# Nanobody edits against the RutC family protein yjgH from Chryseobacterium

Target sequence: MENNKQPQLINPAELFNPAPYGFSHSISVESPSRMCFISGQSGGVGENHVLADDFKTQVQNALKNLQIVLQSHSMTFENIVKITLLIVDHNQEKLEIWTEEARKVWKSTLLPTSTLIPVSQLALPGMLFEIDAIALE

Starting nanobody, numbered sequentially rather than by an antibody scheme: QVQLQESGGGLVQAGGSLRLSCAGSGRTSSIILVAWFRQAPGKEREFVSSINFDFDYIVYRDSVKGRFTIARDNAANAVYLQMNSLKPEDTAVYYCAAKARQDLRTYWGQGTQVTVSS

Computed backbone of the complex, before any changes:
Amino acid sequence: MENNKQPQLINPAELFNPAPYGFSHSISVESPSRMCFISGQSGGVGENHVLADDFKTQVQNALKNLQIVLQSHSMTFENIVKITLLIVDHNQEKLEIWTEEARKVWKSTLLPTSTLIPVSQLALPGMLFEIDAIALE
Amino acid sequence: QVQLQESGGGLVQAGGSLRLSCAGSGRTSSIILVAWFRQAPGKEREFVSSINFDFDYIVYRDSVKGRFTIARDNAANAVYLQMNSLKPEDTAVYYCAAKARQDLRTYWGQGTQVTVSS
């Protein structure tokens, strides 16, 4: 193991392997130089918060919004250590959609820790998906 | 690991142009984002521009929009900052920085001096 400035990702052998599902059990970071707390990002596009009708497009747009926030801090998805997913009326099909879209964005083995919370509704009518994040460097 | 080397700085008259280069070596295929920062004597380092390779997304500081252009040259394994219509207030040491896959760290170059005379 390179023992210096990289995060320490640990998936204990006693627990199921979370990587196929797109997340890690734990990440620790010694002495981060910056911490970035990111509000939940919806799939709303632009200053008028235009929402697509379908879940998949809202997930894609939310990830694009998250990318915009990250880049405003000169960070990437690799900096994210924790996400929280809020999904309206969650089901297995929506989980599979999320997993597929997440694999397009997290392209390394440094996968974030994750909690998925099914909800009955989100802040505004038509919202189907929200993701918040904590990013470190 | 990634090493970065800036070049292209120098002395130029106001209104002139310079092109900075940020050349990478090492694990450069893992680079996701390259940014330019600058620092004038006695001032805090400030963001200038960045390019994210995964999203093809570019950001500029407001004061350089329309004058500076960031671009990637994959053949040269480099990122350029084309600086036009330079002003004395653009005088600073310019640093490139990179973010890579599987890594929280920011990799920094050593900097290149840009001096704009009036």

All structures and outcomes described here are computed rather than measured, and real binding may differ.

## 1. L33I and D54E

The first mutant combines L33I in CDR1 with D54E in CDR2. The binder's Leu33 rests against target Gln71 and Thr76, and its Asp54 forms a salt bridge with target Lys107.

Due to these edits, the predicted interaction is severely undermined. The mutant cannot be placed reliably on the target. Both edits preserve chemical character, so altered branching or reach may matter, but their effects cannot be separated.

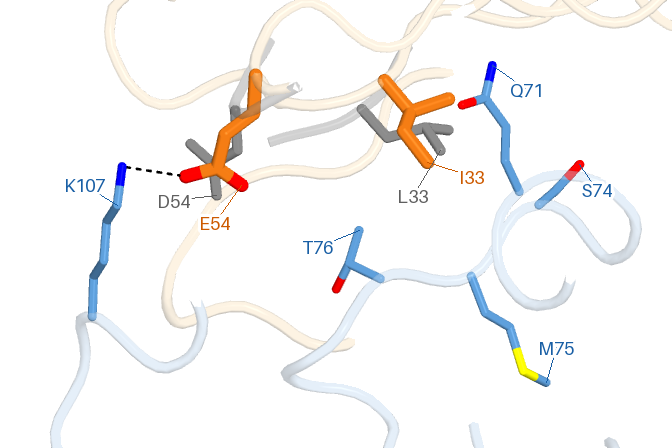
L33I and D54E with target Gln71, Ser74, Met75, Thr76 and Lys107, showing old side chains in gray, new ones in orange and target residues in blue. Here and below, any dashes link polar atoms that lie close in one sampled model; the text goes by what most predictions agree on, which may be fewer bonds.

## 2. D54N and D103Y

D54N neutralizes the binder's partner for target Lys107. D103Y replaces a CDR3 aspartate that only grazes target Gln6, Glu78 and Leu110.

If this pair is introduced, the predicted verdict for binding is major impairment. No dependable binding geometry emerges. Asparagine cannot form a salt bridge, which is a plausible cause, although the bulky tyrosine may also contribute.

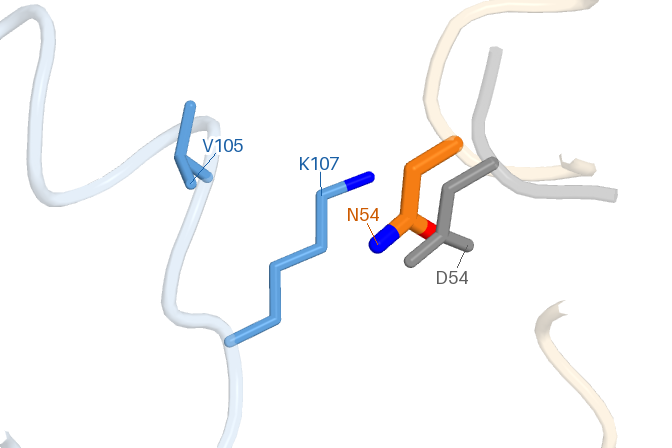
D54N with target Val105 and Lys107.

## 3. F55L

F55L exchanges an aromatic CDR2 side chain for a smaller aliphatic one. The binder's Phe55 lies against target Gln67 and Phe77, both in helices.

If F55L is made, binding is expected to be far poorer. The mutant's position on the target becomes uncertain. Leucine is still hydrophobic, so this site probably needs the size or flat face of a ring as well.

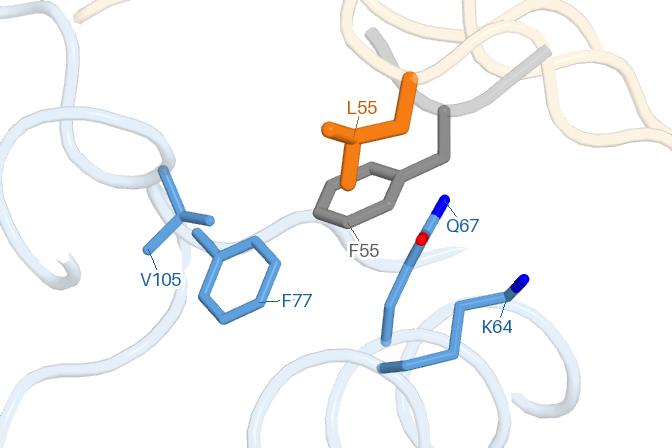
F55L with target Lys64, Gln67, Phe77 and Val105.

## 4. F55W

F55W enlarges the same binder ring, which contacts target Gln67 and Phe77.

Following F55W, predicted binding is enhanced, and this mutant becomes the current lead. Trp55 keeps those contacts and also reaches target Leu63, Lys64 and Val105. The broader indole probably covers nonpolar surface that phenylalanine leaves exposed, including the hydrocarbon portion of the lysine.

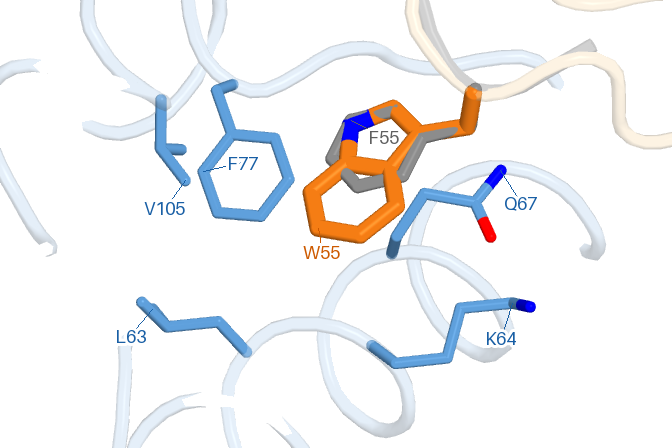
F55W with target Leu63, Lys64, Gln67, Phe77 and Val105.

## 5. Y57P

Y57P places proline in CDR2. In the current lead, which carries Trp55, Tyr57 lies along target Lys64, Gln67, Ile68 and Gln71, and its backbone hydrogen-bonds to Gln71.

Taken on its own, Y57P appears to strongly disfavor binding in the model. No credible complex is obtained. Proline removes the aromatic ring, lacks an amide hydrogen and constrains the backbone, so it could disturb both the packing and the hydrogen bond.

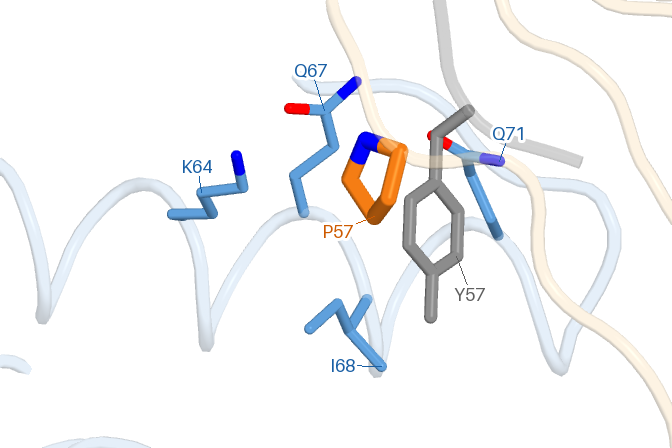
Y57P with target Lys64, Gln67, Ile68 and Gln71.

## 6. S50T and R105Y

S50T adds a methyl group to the CDR2 serine that hydrogen-bonds to target Gln71. R105Y replaces a CDR3 arginine in marginal contact with target Asn4 and Gln6.

Due to the two edits, the modelled interaction is greatly weakened. The binder has no well-defined placement. A branched side chain may fit awkwardly beside Gln71, but an effect of the tyrosine cannot be excluded.

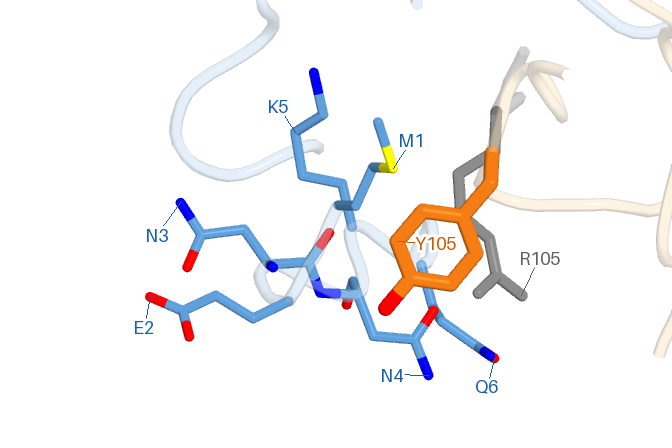
R105Y, laid onto the earlier design's pose, with target Met1, Glu2, Asn3, Asn4, Lys5 and Gln6.

## 7. R101D

R101D reverses a charge in CDR3. The binder's Arg101 lies against target Lys107, bringing positive charges close together.

If R101D is introduced, the computed verdict is a large impairment of binding. Asp101 sits near target Glu78, apparently trading one repulsion for another. The binder's Leu33 and Lys99 gain contact with target Ser74, and Lys99 also with Met75. However, its Ile32 loses target Glu78, its Leu104 loses target Val29, and its Gln102 loses a hydrogen bond to target Thr109, which suggests a wider shift in the fit.

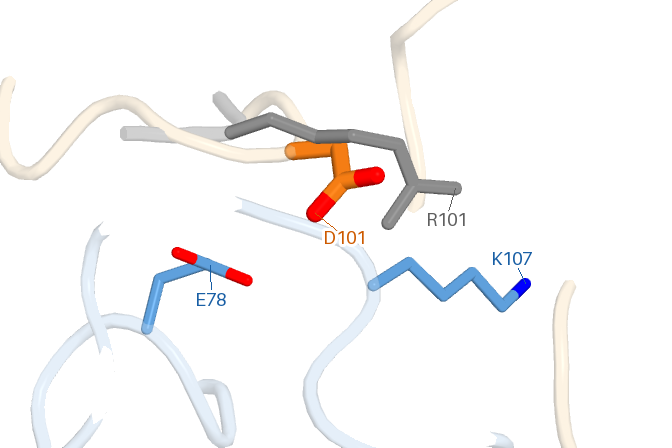
R101D with target Glu78 and Lys107.

## 8. N52L and Y57R

Both edits fall in CDR2. N52L replaces an asparagine that brushes target Gln67, Gln71 and Thr76, while Y57R replaces the ring spanning target Lys64, Gln67, Ile68 and Gln71.

If both are made, predicted binding is much poorer. Leu52 settles against target Gln67 and Gln71. Arg57 retains Ile68 and Gln71 and adds a hydrogen bond to the latter, but leaves Lys64 and Gln67. Elsewhere, the binder's Asp54 loses its salt bridge, and its Ile32 and Leu33 lose target Glu78 and Gln71, respectively. These losses probably outweigh the gains, whichever edit causes them.

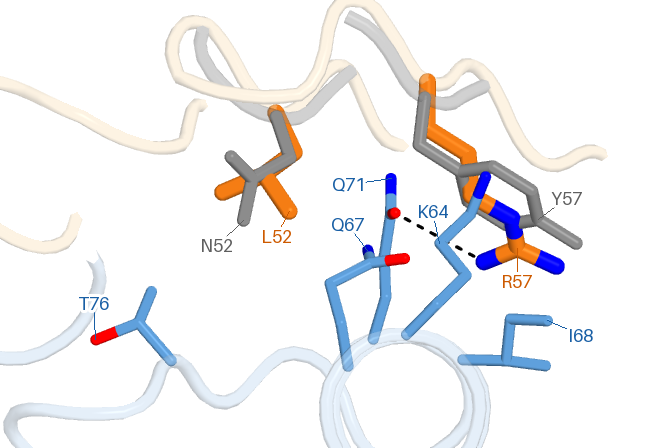
Y57R and N52L with target Lys64, Gln67, Ile68, Gln71 and Thr76.

## 9. K99T

K99T shortens and neutralizes a CDR3 side chain. The binder's Lys99 contacts target Thr76 and forms a salt bridge with Glu137, on a target strand.

Following K99T, predicted binding is sharply reduced. The model finds no convincing arrangement of the two proteins. Threonine has neither the reach nor the charge of lysine, so loss of the pairing with Glu137 is a likely explanation.

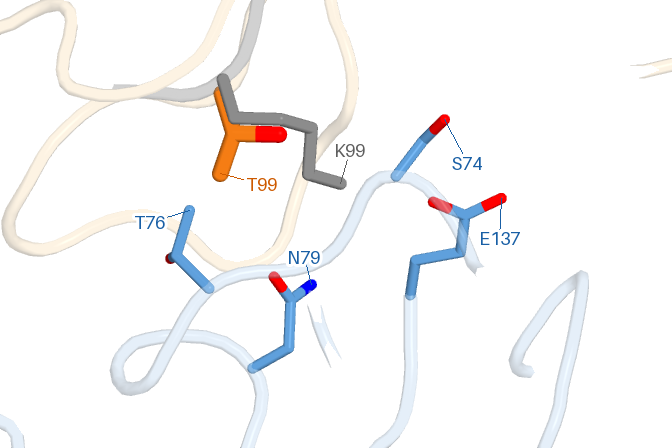
K99T with target Ser74, Thr76, Asn79 and Glu137.

## 10. W55Q and A100H

W55Q replaces the binder's indole, which covers target Leu63, Lys64, Gln67, Phe77 and Val105. A100H enlarges a CDR3 alanine that scarcely meets target Glu78.

Taken together, the edits appear to heavily disfavor binding in the prediction. Gln55 keeps only target Gln67, and His100 makes no persistent contact. The binder's Arg101 is no longer close to target Lys107, but any relief of repulsion is insufficient. Lost aromatic packing is the likeliest cause, consistent with F55L, though the histidine is not tested alone.

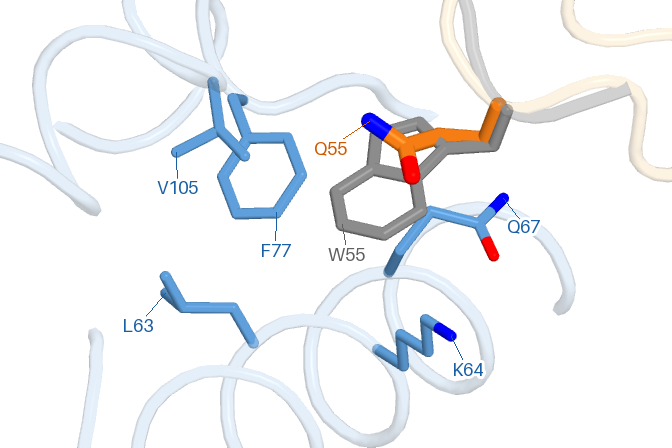
W55Q with target Leu63, Lys64, Gln67, Phe77 and Val105.

## 11. S50L

S50L substitutes a hydrophobic side chain for the binder's serine, which hydrogen-bonds to target Gln71.

Due to S50L, the predicted interaction is badly undermined. The complex no longer takes a reliable form. Leucine's side chain cannot hydrogen-bond, and it probably leaves the glutamine amide facing a nonpolar group with no compensating partner.

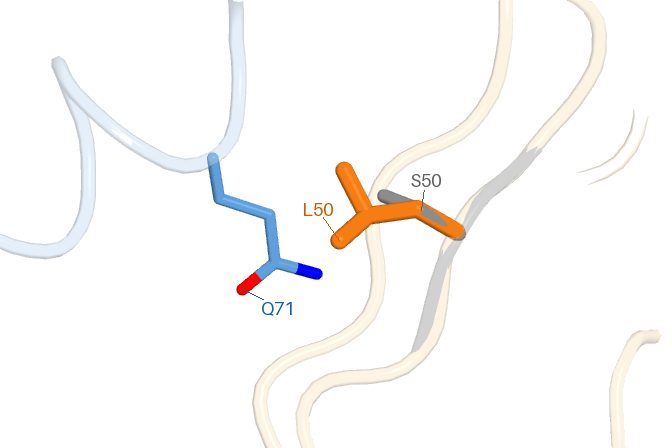
S50L, laid onto the earlier design's pose, with target Gln71.

## 12. Y57N and Q102T

Y57N removes the binder's ring from target Lys64, Gln67, Ile68 and Gln71. Q102T shortens a CDR3 glutamine that touches target Ser108, hydrogen-bonds to Thr109 and bonds through its backbone to Glu78.

If these edits are introduced, the expected verdict for binding is severe impairment. Asn57 contacts and hydrogen-bonds to target Gln67 and Gln71 but gives up Lys64 and Ile68. Thr102 keeps only the backbone bond, and the binder's Leu104 loses its backbone bond to target Asn79. Both shorter side chains cover less of the target, so either may be responsible.

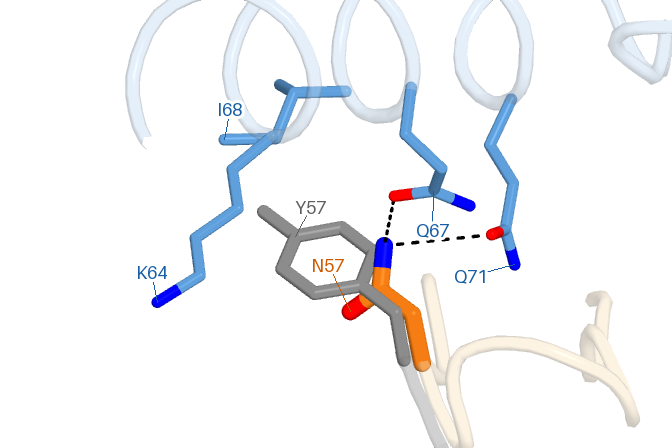
Y57N with target Lys64, Gln67, Ile68 and Gln71.

## 13. S50N and N52K

S50N puts an amide in place of the binder's hydroxyl that bonds to target Gln71. N52K brings a long, positive side chain to a position lightly touching target Gln67, Gln71 and Thr76.

If this pair is made, binding is predicted to be far poorer. The mutant's orientation is unresolved, leaving no contacts to explain the result. Lysine may be hard to accommodate in this uncharged patch, but this mutant says little about either edit individually.

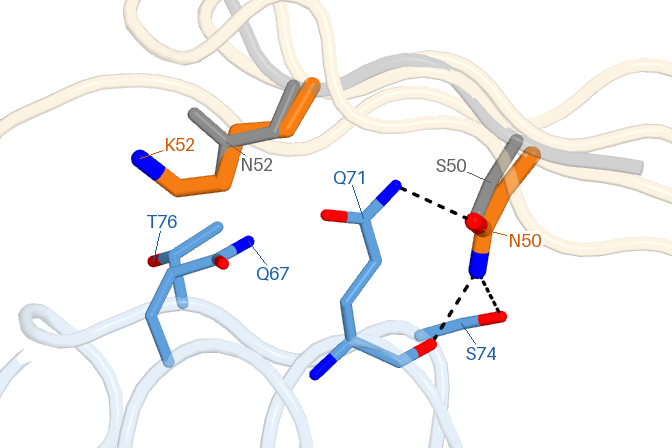
S50N and N52K with target Gln67, Gln71, Ser74 and Thr76.

## 14. S50R

S50R replaces the binder's small hydrogen-bonding partner for target Gln71 with a long, charged one.

Following S50R, modelled binding is greatly reduced. No trustworthy bound structure results. Arginine is a capable hydrogen-bond donor, so polarity alone seems insufficient here, and its length or charge is probably the obstacle.

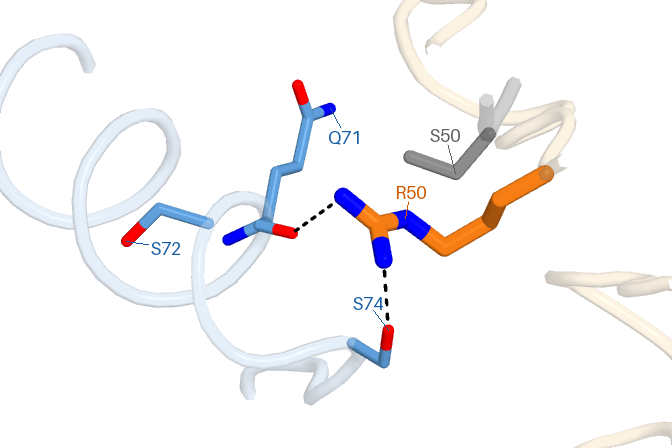
S50R with target Gln71, Ser72 and Ser74.

## 15. Y57F

Y57F removes only the hydroxyl from the binder's ring that lies along target Lys64, Gln67, Ile68 and Gln71.

Taken on its own, Y57F appears to disfavor predicted binding, though less severely than the other mutants at this position. Phe57 keeps the backbone hydrogen bond and the contacts with Lys64, Gln67 and Ile68, but no longer packs against Gln71. The ring seems to do much of the work, while the hydroxyl may help to seat it.

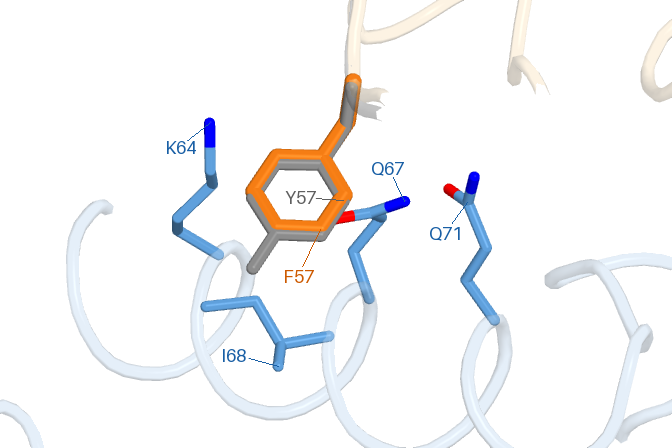
Y57F with target Lys64, Gln67, Ile68 and Gln71.

## 16. V59I and R101G

V59I extends a CDR2 valine that touches target Gln71. R101G removes the binder's arginine from its position against target Lys107.

Due to these edits, the computed interaction is weakened. Ile59 keeps Gln71 and adds target Ser72, while Gly101 makes only a faint contact with target Glu78. As with R101D, removing the arginine brings no benefit. Its packing may outweigh the repulsion, or glycine may loosen the loop, although the isoleucine could also be responsible.

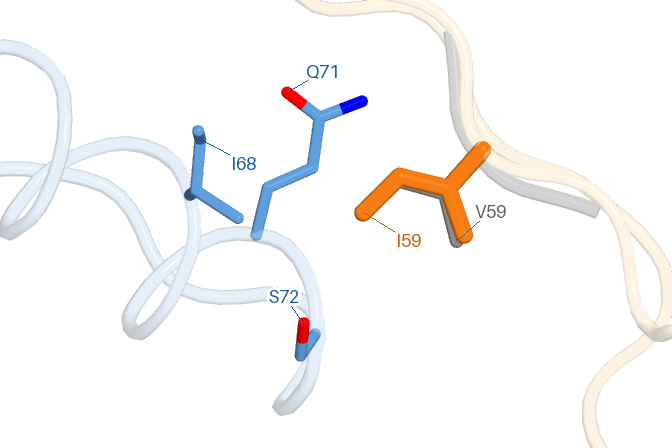
V59I with target Ile68, Gln71 and Ser72.

## 17. S50N and L104R

S50N again replaces the binder's serine that bonds to target Gln71, this time alongside L104R in CDR3. The binder's Leu104 contacts target Pro7, Val29 and Asn79, with a backbone hydrogen bond to Asn79.

If both are introduced, the predicted verdict for binding is improvement, and this mutant becomes the current lead. Asn50 packs against target Gln71 and hydrogen-bonds to its side chain, its backbone and Ser74. Arg104 keeps Pro7 and Asn79, exchanges Val29 for Leu110, and adds a hydrogen bond to the backbone of target Glu78. The binder's Leu33 gains target Ser74 and its Arg105 settles against target Gln6, while its Tyr57 loses target Gln67.

The added hydrogen bonds plausibly explain the gain, but neither edit can be credited alone. Since Asn50 is accommodated here, the loss in mutant 13 probably reflects N52K or the absence of L104R.

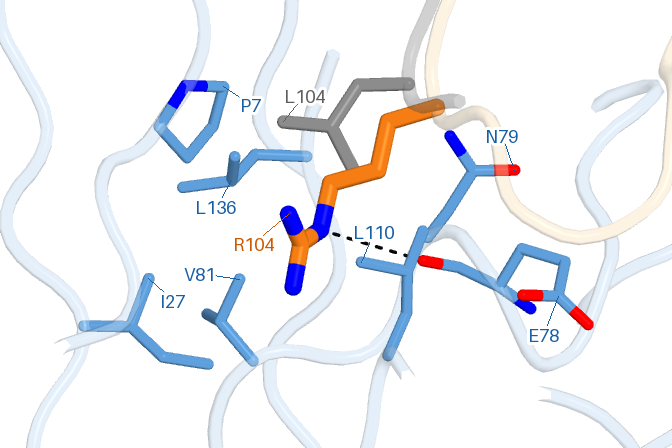
L104R with target Pro7, Ile27, Glu78, Asn79, Val81, Leu110 and Leu136.

## The best design and the target's preferences

The best design carries S50N, F55W and L104R. Its interface is modelled with confidence, and it is predicted to bind far better than the starting nanobody.

Final sequence: QVQLQESGGGLVQAGGSLRLSCAGSGRTSSIILVAWFRQAPGKEREFVSNINFDWDYIVYRDSVKGRFTIARDNAANAVYLQMNSLKPEDTAVYYCAAKARQDRRTYWGQGTQVTVSS

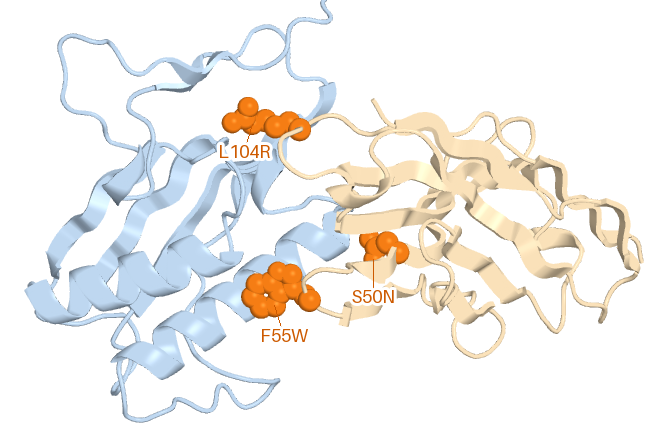
The whole final complex, with the target in pale blue, the binder in pale orange and the side chains that differ from the start as orange spheres.

Against the target's helical surface, the predictions favor aromatic residues in CDR2: tryptophan at 55 to span Leu63, Lys64, Gln67, Phe77 and Val105, and tyrosine at 57 along Lys64, Ile68 and Gln71. Binder position 50 suits a compact, polar side chain, serine or asparagine, that hydrogen-bonds to target Gln71.

The predictions also favor keeping the salt bridges from binder Asp54 to target Lys107 and from binder Lys99 to target Glu137, with the evidence more direct for Lys99. In CDR3, they favor long side chains that can both pack and hydrogen-bond: Gln102 at target Ser108 and Thr109, and Arg104 near target Glu78 and Asn79, although each is varied only in combination.

They disfavor nonaromatic residues at binder positions 55 and 57, leucine or arginine at 50, and aspartate at 101, where removing an apparent repulsion from target Lys107 introduces another with Glu78.